# Design review: a minibinder for an archaeal nucleotidyl transferase domain protein

The target was an archaeal polymerase nucleotidyl transferase domain-containing protein.

Target sequence: MDRTLDYPGLRILNIFFQDPYREVHLRQAAAQAQVSPSTAKRFLDEYTRLGLLTETQKANLHLFKANLDKASFRLWKTSLFLLKNENHLRHLASLYPDSSLTLYGSCATGTDAPGSDLDLLLITRLDQDPSPRQLDELSKKTQRTAQLLKYTPEEWEKKASEDKPFYERVIIDGIAISGPLPVVVN

Starting binder: GHQREVHVLPLAPDENGEPGFIALVLDVDQDTGDARLEALVQVDSRKELRELIARYPDAKVIAPYPQ

Backbone model:
Amino acid sequence: MDRTLDYPGLRILNIFFQDPYREVHLRQAAAQAQVSPSTAKRFLDEYTRLGLLTETQKANLHLFKANLDKASFRLWKTSLFLLKNENHLRHLASLYPDSSLTLYGSCATGTDAPGSDLDLLLITRLDQDPSPRQLDELSKKTQRTAQLLKYTPEEWEKKASEDKPFYERVIIDGIAISGPLPVVVN
Amino acid sequence: GHQREVHVLPLAPDENGEPGFIALVLDVDQDTGDARLEALVQVDSRKELRELIARYPDAKVIAPYPQ
Repeated sequence: MDRTLDYPGLRILNIFFQDPYREVHLRQAAAQAQVSPSTAKRFLDEYTRLGLLTETQKANLHLFKANLDKASFRLWKTSLFLLKNENHLRHLASLYPDSSLTLYGSCATGTDAPGSDLDLLLITRLDQDPSPRQLDELSKKTQRTAQLLKYTPEEWEKKASEDKPFYERVIIDGIAISGPLPVVVN
Repeated sequence: GHQREVHVLPLAPDENGEPGFIALVLDVDQDTGDARLEALVQVDSRKELRELIARYPDAKVIAPYPQ
């Protein structure tokens, strides 16, 4: 049964998932979510009470912004991103049996904004790269530019030793889409 | 210590008017404020939501919109 994310409360919250750095006043939120100002105010106030948003005053306007310091906001953002897009990511992964596909970067941490990349790491023994058409289609579906890094397990082991900060970012922040997180032992 | 939390967002009703929900089950470290996702669960009714919440009797339930 298809449950759509077009419920008015989620349309309001999605404004901040799409761009968590945007400050939005009541009438902007109401217009974008296609609800009355009174309905928008109710949701904005409730999300602020729950810590998902913050409210500030500039001049005489009440402005709302995503609370990126709140883990529940980031986890909601990432979880709903995956719920919407996991089928597309798993389809890509299905072309590579016995392999791992990891989401990392801002999409994995729930901090992505318009223009952010969709960062993917594929560890596989197969020579075939995903076609440019497949990556372009994924980029359109996710509304983020797909950036794929592909390594064999041996190449990944070398990369992990040569660029420890990158390795740690993948392991600490990454989300396994298919297969295990690519932990290197030793 | 740690505190389990169940965060709930409503979904659009199905064709029969039955409400749906999506829930995050978080394990929150009260000392650091760090949170770990234990589960992401979609349920198709209020009954299923109550059953989900009952599986976590020690959890705080956090919903952005009262029932």

All structures here were predicted, and each effect on binding was judged by computation rather than measured.

## Trial 1: H7I

With H7I, predicted binding was much weaker than for the starting design, which remained the current lead. The binder's His7, on strand 1, had packed against the target's helical Trp76. With isoleucine there, the complex could not be modelled reliably. A flat ring may suit the tryptophan better than a branched aliphatic group does.

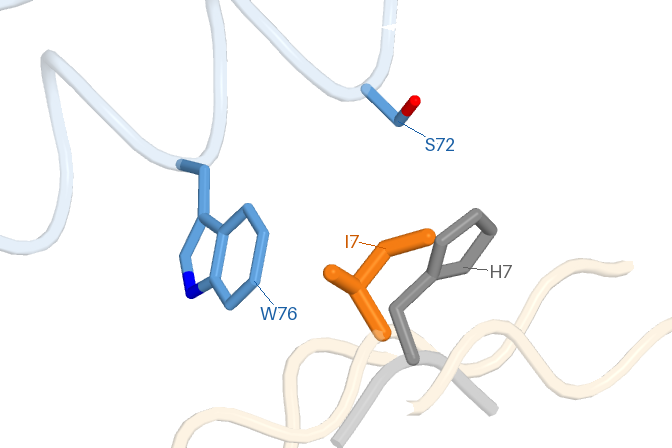
H7I beside the target's Ser72 and Trp76, with the old side chain in gray, the new one in orange and target residues in blue. Throughout, dashed lines are the polar contacts of just the one model drawn; the text counts only contacts that most of the models share.

## Trial 2: A23M

A23M was computed to be strongly unfavorable and was dropped. The binder's Ala23, on strand 2, had only grazed the target's Trp76, and the variant had no dependable binding mode. So slight a contact does not explain the loss, though methionine may have crowded the binder's own fold.

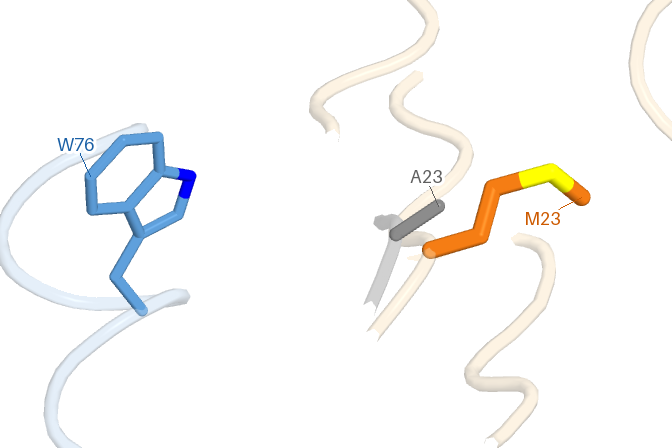
A23M near the target's Trp76.

## Trial 3: Q42M

Q42M raised predicted affinity and became the current lead. On binder strand 3, Gln42 had made only marginal contact with the target's Met1, Arg3 and Leu83. Methionine packed against Leu83, probably because its flexible, nonpolar side chain suited a leucine neighbor better than an amide did. Elsewhere, the binder's Pro64 gained packing against the target's Glu46, and the backbone of binder Tyr65 formed a hydrogen bond to that glutamate.

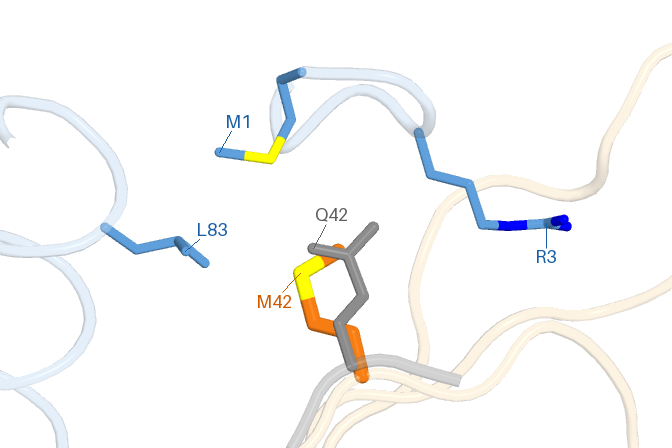
Q42M with the target's Met1, Arg3 and Leu83.

## Trial 4: A12E

Predicted affinity was far lower with A12E, so the lead kept its alanine. The backbone of this binder loop residue hydrogen-bonded to the target's Arg3 both before and after the mutation. Glutamate added packing against the target's Thr4 and Asp6, while binder Pro64 lost touch with Glu46. Placing a carboxylate beside Asp6 may have cost more in repulsion than the extra packing returned.

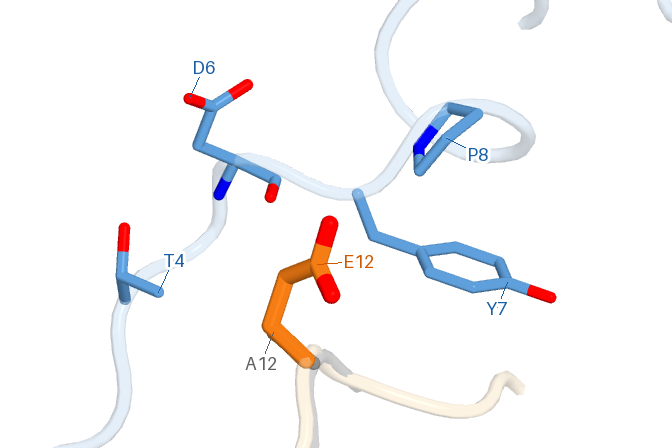
A12E alongside the target's Thr4, Asp6, Tyr7 and Pro8.

## Trial 5: L37Y

L37Y weakened predicted binding and was not kept. The binder's Leu37, on strand 3, had lain just within reach of the target's Leu75 and Ser79, and tyrosine engaged them no more closely. Meanwhile, binder Met42 came away from Leu83, and binder Pro64 from Glu46. The ring may have shifted the binder without providing a useful contact of its own.

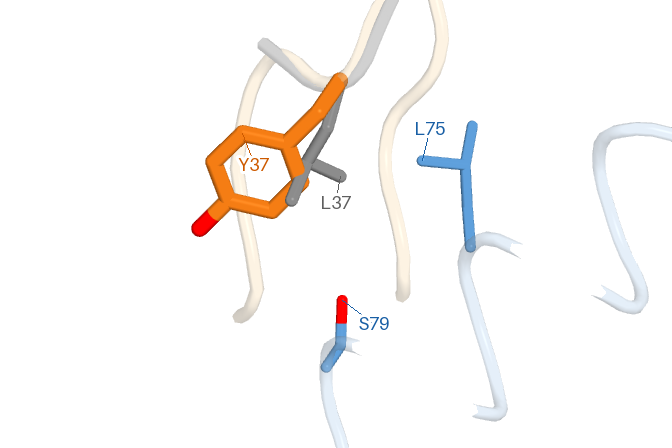
L37Y opposite the target's Leu75 and Ser79.

## Trial 6: P19E

For P19E, predicted binding was much weaker, and the lead was unchanged. Pro19, in a binder loop, had only brushed the target's Arg3. Although glutamate can pair with arginine, no trustworthy complex emerged. The contacts offered little explanation, but proline's rigidity may have helped shape the loop.

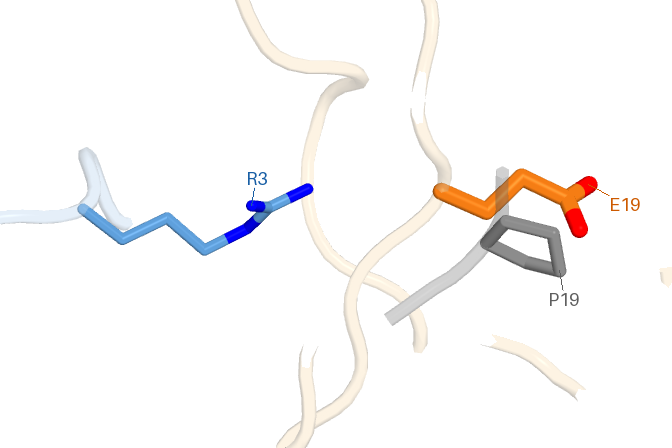
P19E near the target's Arg3.

## Trial 7: L9V and G20W

Together, L9V and G20W were computed to be highly unfavorable, and neither was retained. In the lead, binder Leu9 on strand 1 packed against the target's Trp76, while binder Gly20 on strand 2 lay at the fringe of Arg3. The double mutant could not be placed on the target with confidence. Valine may have been too short, or tryptophan too bulky for a glycine site, but the trial could not separate these effects.

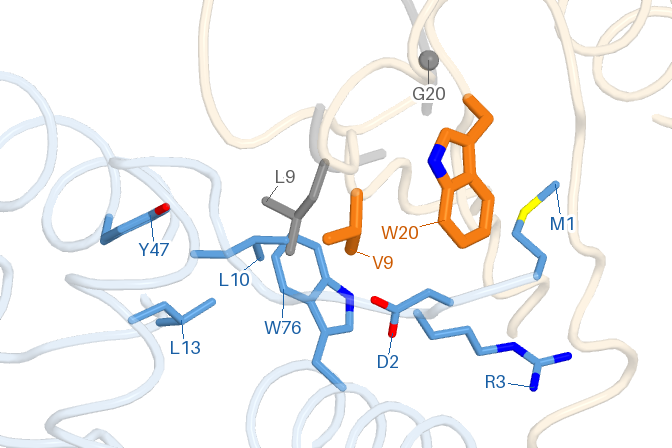
L9V and G20W with the target's Met1, Asp2, Arg3, Leu10, Leu13, Tyr47 and Trp76.

## Trial 8: L9K

L9K lowered predicted affinity sharply and was discarded. Whereas the binder's Leu9 had rested on the target's Trp76, the lysine variant had an uncertain binding mode. This site also lay near the target's Leu10 and Leu13, so burying a positive charge there was probably costly.

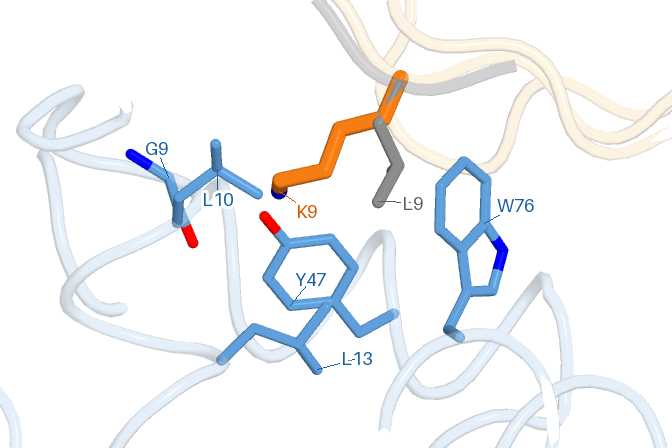
L9K laid onto the earlier design's pose, with the target's Gly9, Leu10, Leu13, Tyr47 and Trp76.

## Trial 9: L37W

L37W made predicted binding far weaker, leaving the lead as it was. Tryptophan replaced the binder leucine's faint contacts with a hydrogen bond to the target's Ser79. However, binder Asp14 lost its salt bridge to Arg3, and binder Pro64 and Tyr65 lost their packing and backbone hydrogen bond, respectively, with Glu46. As with tyrosine, a large ring here seemed to disturb the fit elsewhere.

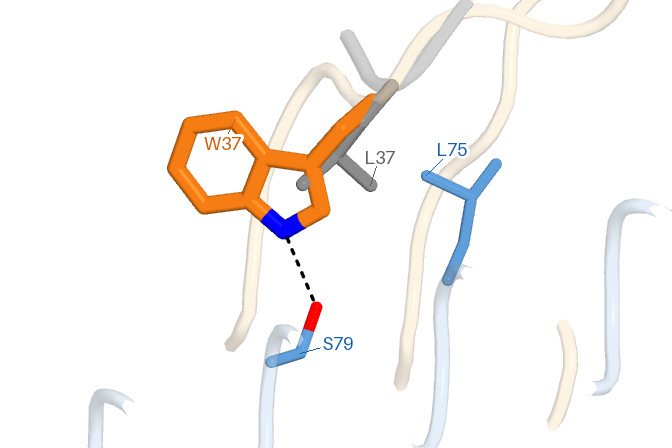
L37W opposite the target's Leu75 and Ser79.

## Trial 10: L24V

Predicted affinity was much lower for L24V, and the mutation was set aside. The binder's Leu24, on strand 2, had packed against the target's Leu75 and Trp76. With valine, the position of the binder became uncertain. The shorter side chain was still hydrophobic, but perhaps could not reach far enough to cover this helical patch.

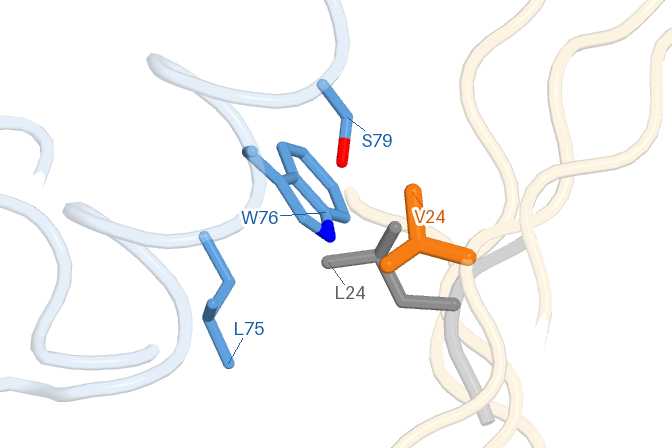
L24V facing the target's Leu75, Trp76 and Ser79.

## Trial 11: P64G

P64G was computed to be very unfavorable, so proline stayed. This binder loop residue had packed against the target's Glu46 and Leu50, whereas glycine only skimmed Glu46, Tyr47 and Leu50. The neighboring binder Tyr65 also lost its packing against the target's Arg49. Removing the ring likely cost both contact surface and backbone rigidity.

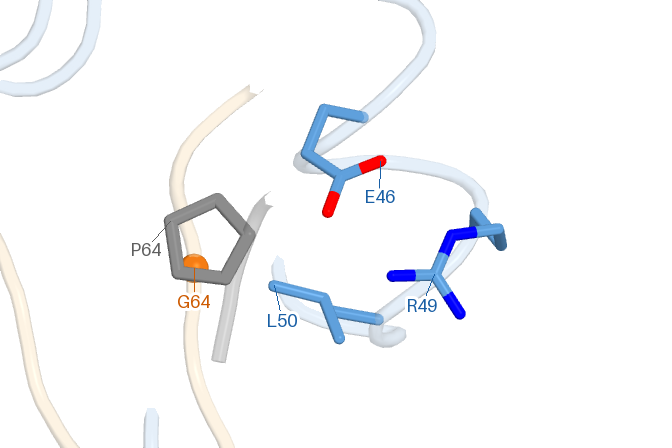
P64G beside the target's Glu46, Arg49 and Leu50.

## Trial 12: L9Q and I22V

Predicted binding was stronger with L9Q and I22V, and the pair joined Q42M in the current lead. The binder's Leu9 and Ile22 had both packed against the target's Trp76, and their replacements kept that contact. Gln9 also packed against the target's Leu10 and hydrogen-bonded to Tyr47, while Val22, on strand 2, gained Leu80. Unlike lysine, glutamine offered a polar tip without a charge, which may have suited this mostly nonpolar site. Neither mutation was tested alone, so neither could take the credit.

Nearby, binder Leu11 and Ala12 packed against the target's Thr4 and Asp6, respectively. The gain came despite binder Asp14 losing its salt bridge and binder Glu18 its backbone hydrogen bond, both with Arg3, and binder Pro64 leaving Glu46.

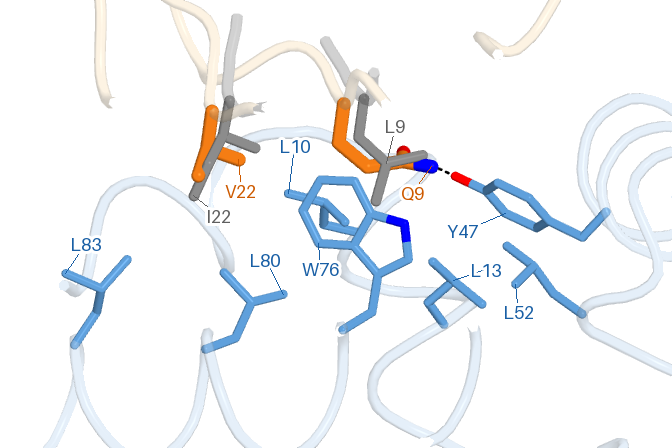
L9Q and I22V among the target's Leu10, Leu13, Tyr47, Leu52, Trp76, Leu80 and Leu83.

## Trial 13: L24R

With L24R, predicted affinity was far lower, and the lead held. The binder's leucine had covered the target's Leu75 and Trp76, but the arginine variant yielded no credible complex. Arginine had ample length, yet its charged end was probably a poor match for that hydrophobic surface.

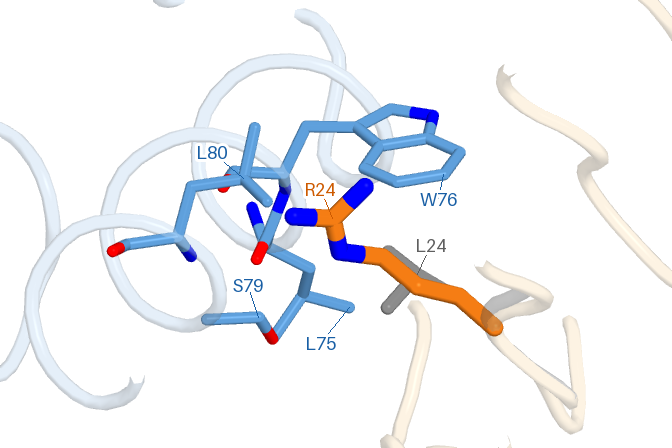
L24R laid onto the earlier design's pose, with the target's Leu75, Trp76, Ser79 and Leu80.

## Trial 14: V8K and L24A

Combining V8K with L24A gave much weaker predicted binding, and both were dropped. The binder's Val8, on strand 1, had scarcely met the target's Trp76, while binder Leu24 had packed against both Leu75 and Trp76. The variant could not be positioned reliably. Given the L24V result, shortening Leu24 further was a plausible cause, though Lys8 may also have contributed.

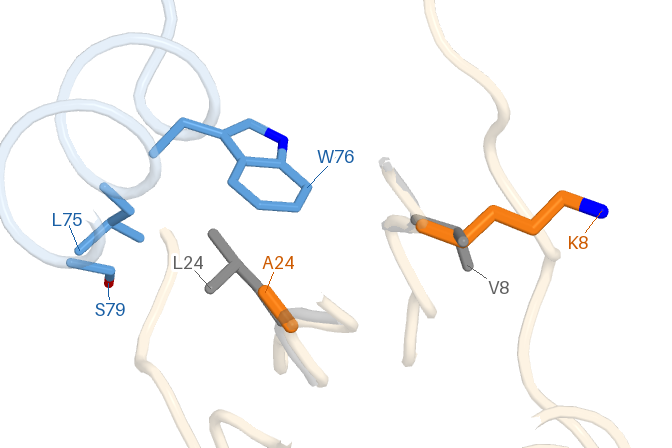
V8K and L24A laid onto the earlier design's pose, with the target's Leu75, Trp76 and Ser79.

## Trial 15: A12M

A12M was computed to be favorable and was carried forward. In the lead, binder Ala12 had packed against the target's Asp6. Met12 kept that contact, added packing against Tyr7, and hydrogen-bonded through its backbone to Arg3 and to the backbone of Asp6. Binder Leu11 moved from the target's Thr4 to Leu5, and binder Asp14 and Glu18 recovered their bonds to Arg3. Methionine may have supplied reach without the charge that glutamate placed beside Asp6, although the two were tested in different leads.

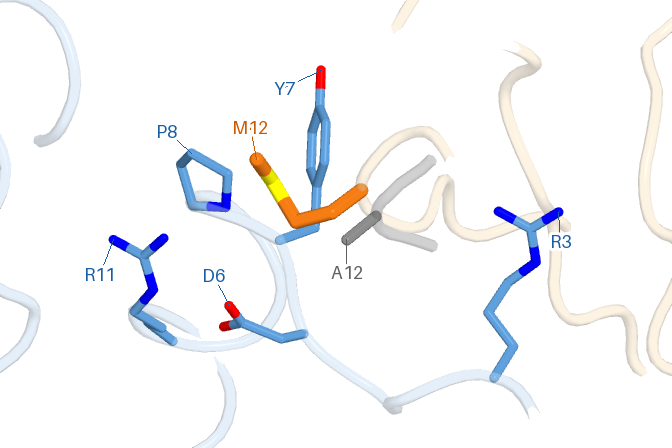
A12M alongside the target's Arg3, Asp6, Tyr7, Pro8 and Arg11.

## The final design

The best design carried L9Q, A12M, I22V and Q42M. Its interface was modelled with confidence, and its predicted binding was much stronger than that of the starting binder.

Final binder: GHQREVHVQPLMPDENGEPGFVALVLDVDQDTGDARLEALVMVDSRKELRELIARYPDAKVIAPYPQ

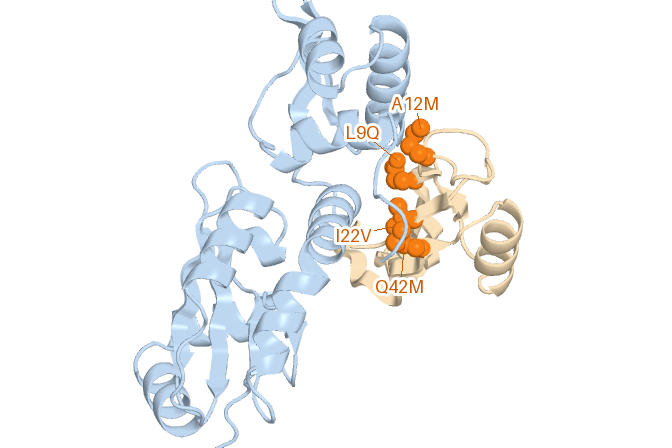
The whole final complex, with the target in pale blue, the binder in pale orange and the side chains that differ from the start as orange spheres.

## What the target wants from a binder

The predictions favored close, uncharged packing around the target's Trp76, supplied by binder His7, Gln9, Val22 and Leu24. Histidine was preferred to isoleucine at binder position 7, and leucine to valine or arginine at 24. Glutamine at 9, favorable together with valine at 22, added a hydrogen bond to the target's Tyr47. Along the helix bearing Trp76, binder Leu26, Leu40 and Met42 extended the nonpolar cover from Ser72 to Leu83.

At the target's N-terminal loop, the models favored methionine at binder position 12, with its backbone available for hydrogen bonds. Binder Asp14 and Asp44 formed salt bridges to Arg3, though neither was mutated. At the other edge, binder Ile62, Pro64 and Tyr65 rested on the target's Leu50, Tyr47 and Phe43, and proline was strongly preferred to glycine at 64.

The predictions argued against charged side chains at binder positions 9, 12 and 24, and against large aromatic rings at 37. They also disfavored A23M and P19E, a warning that residues with little target contact were not necessarily free to change.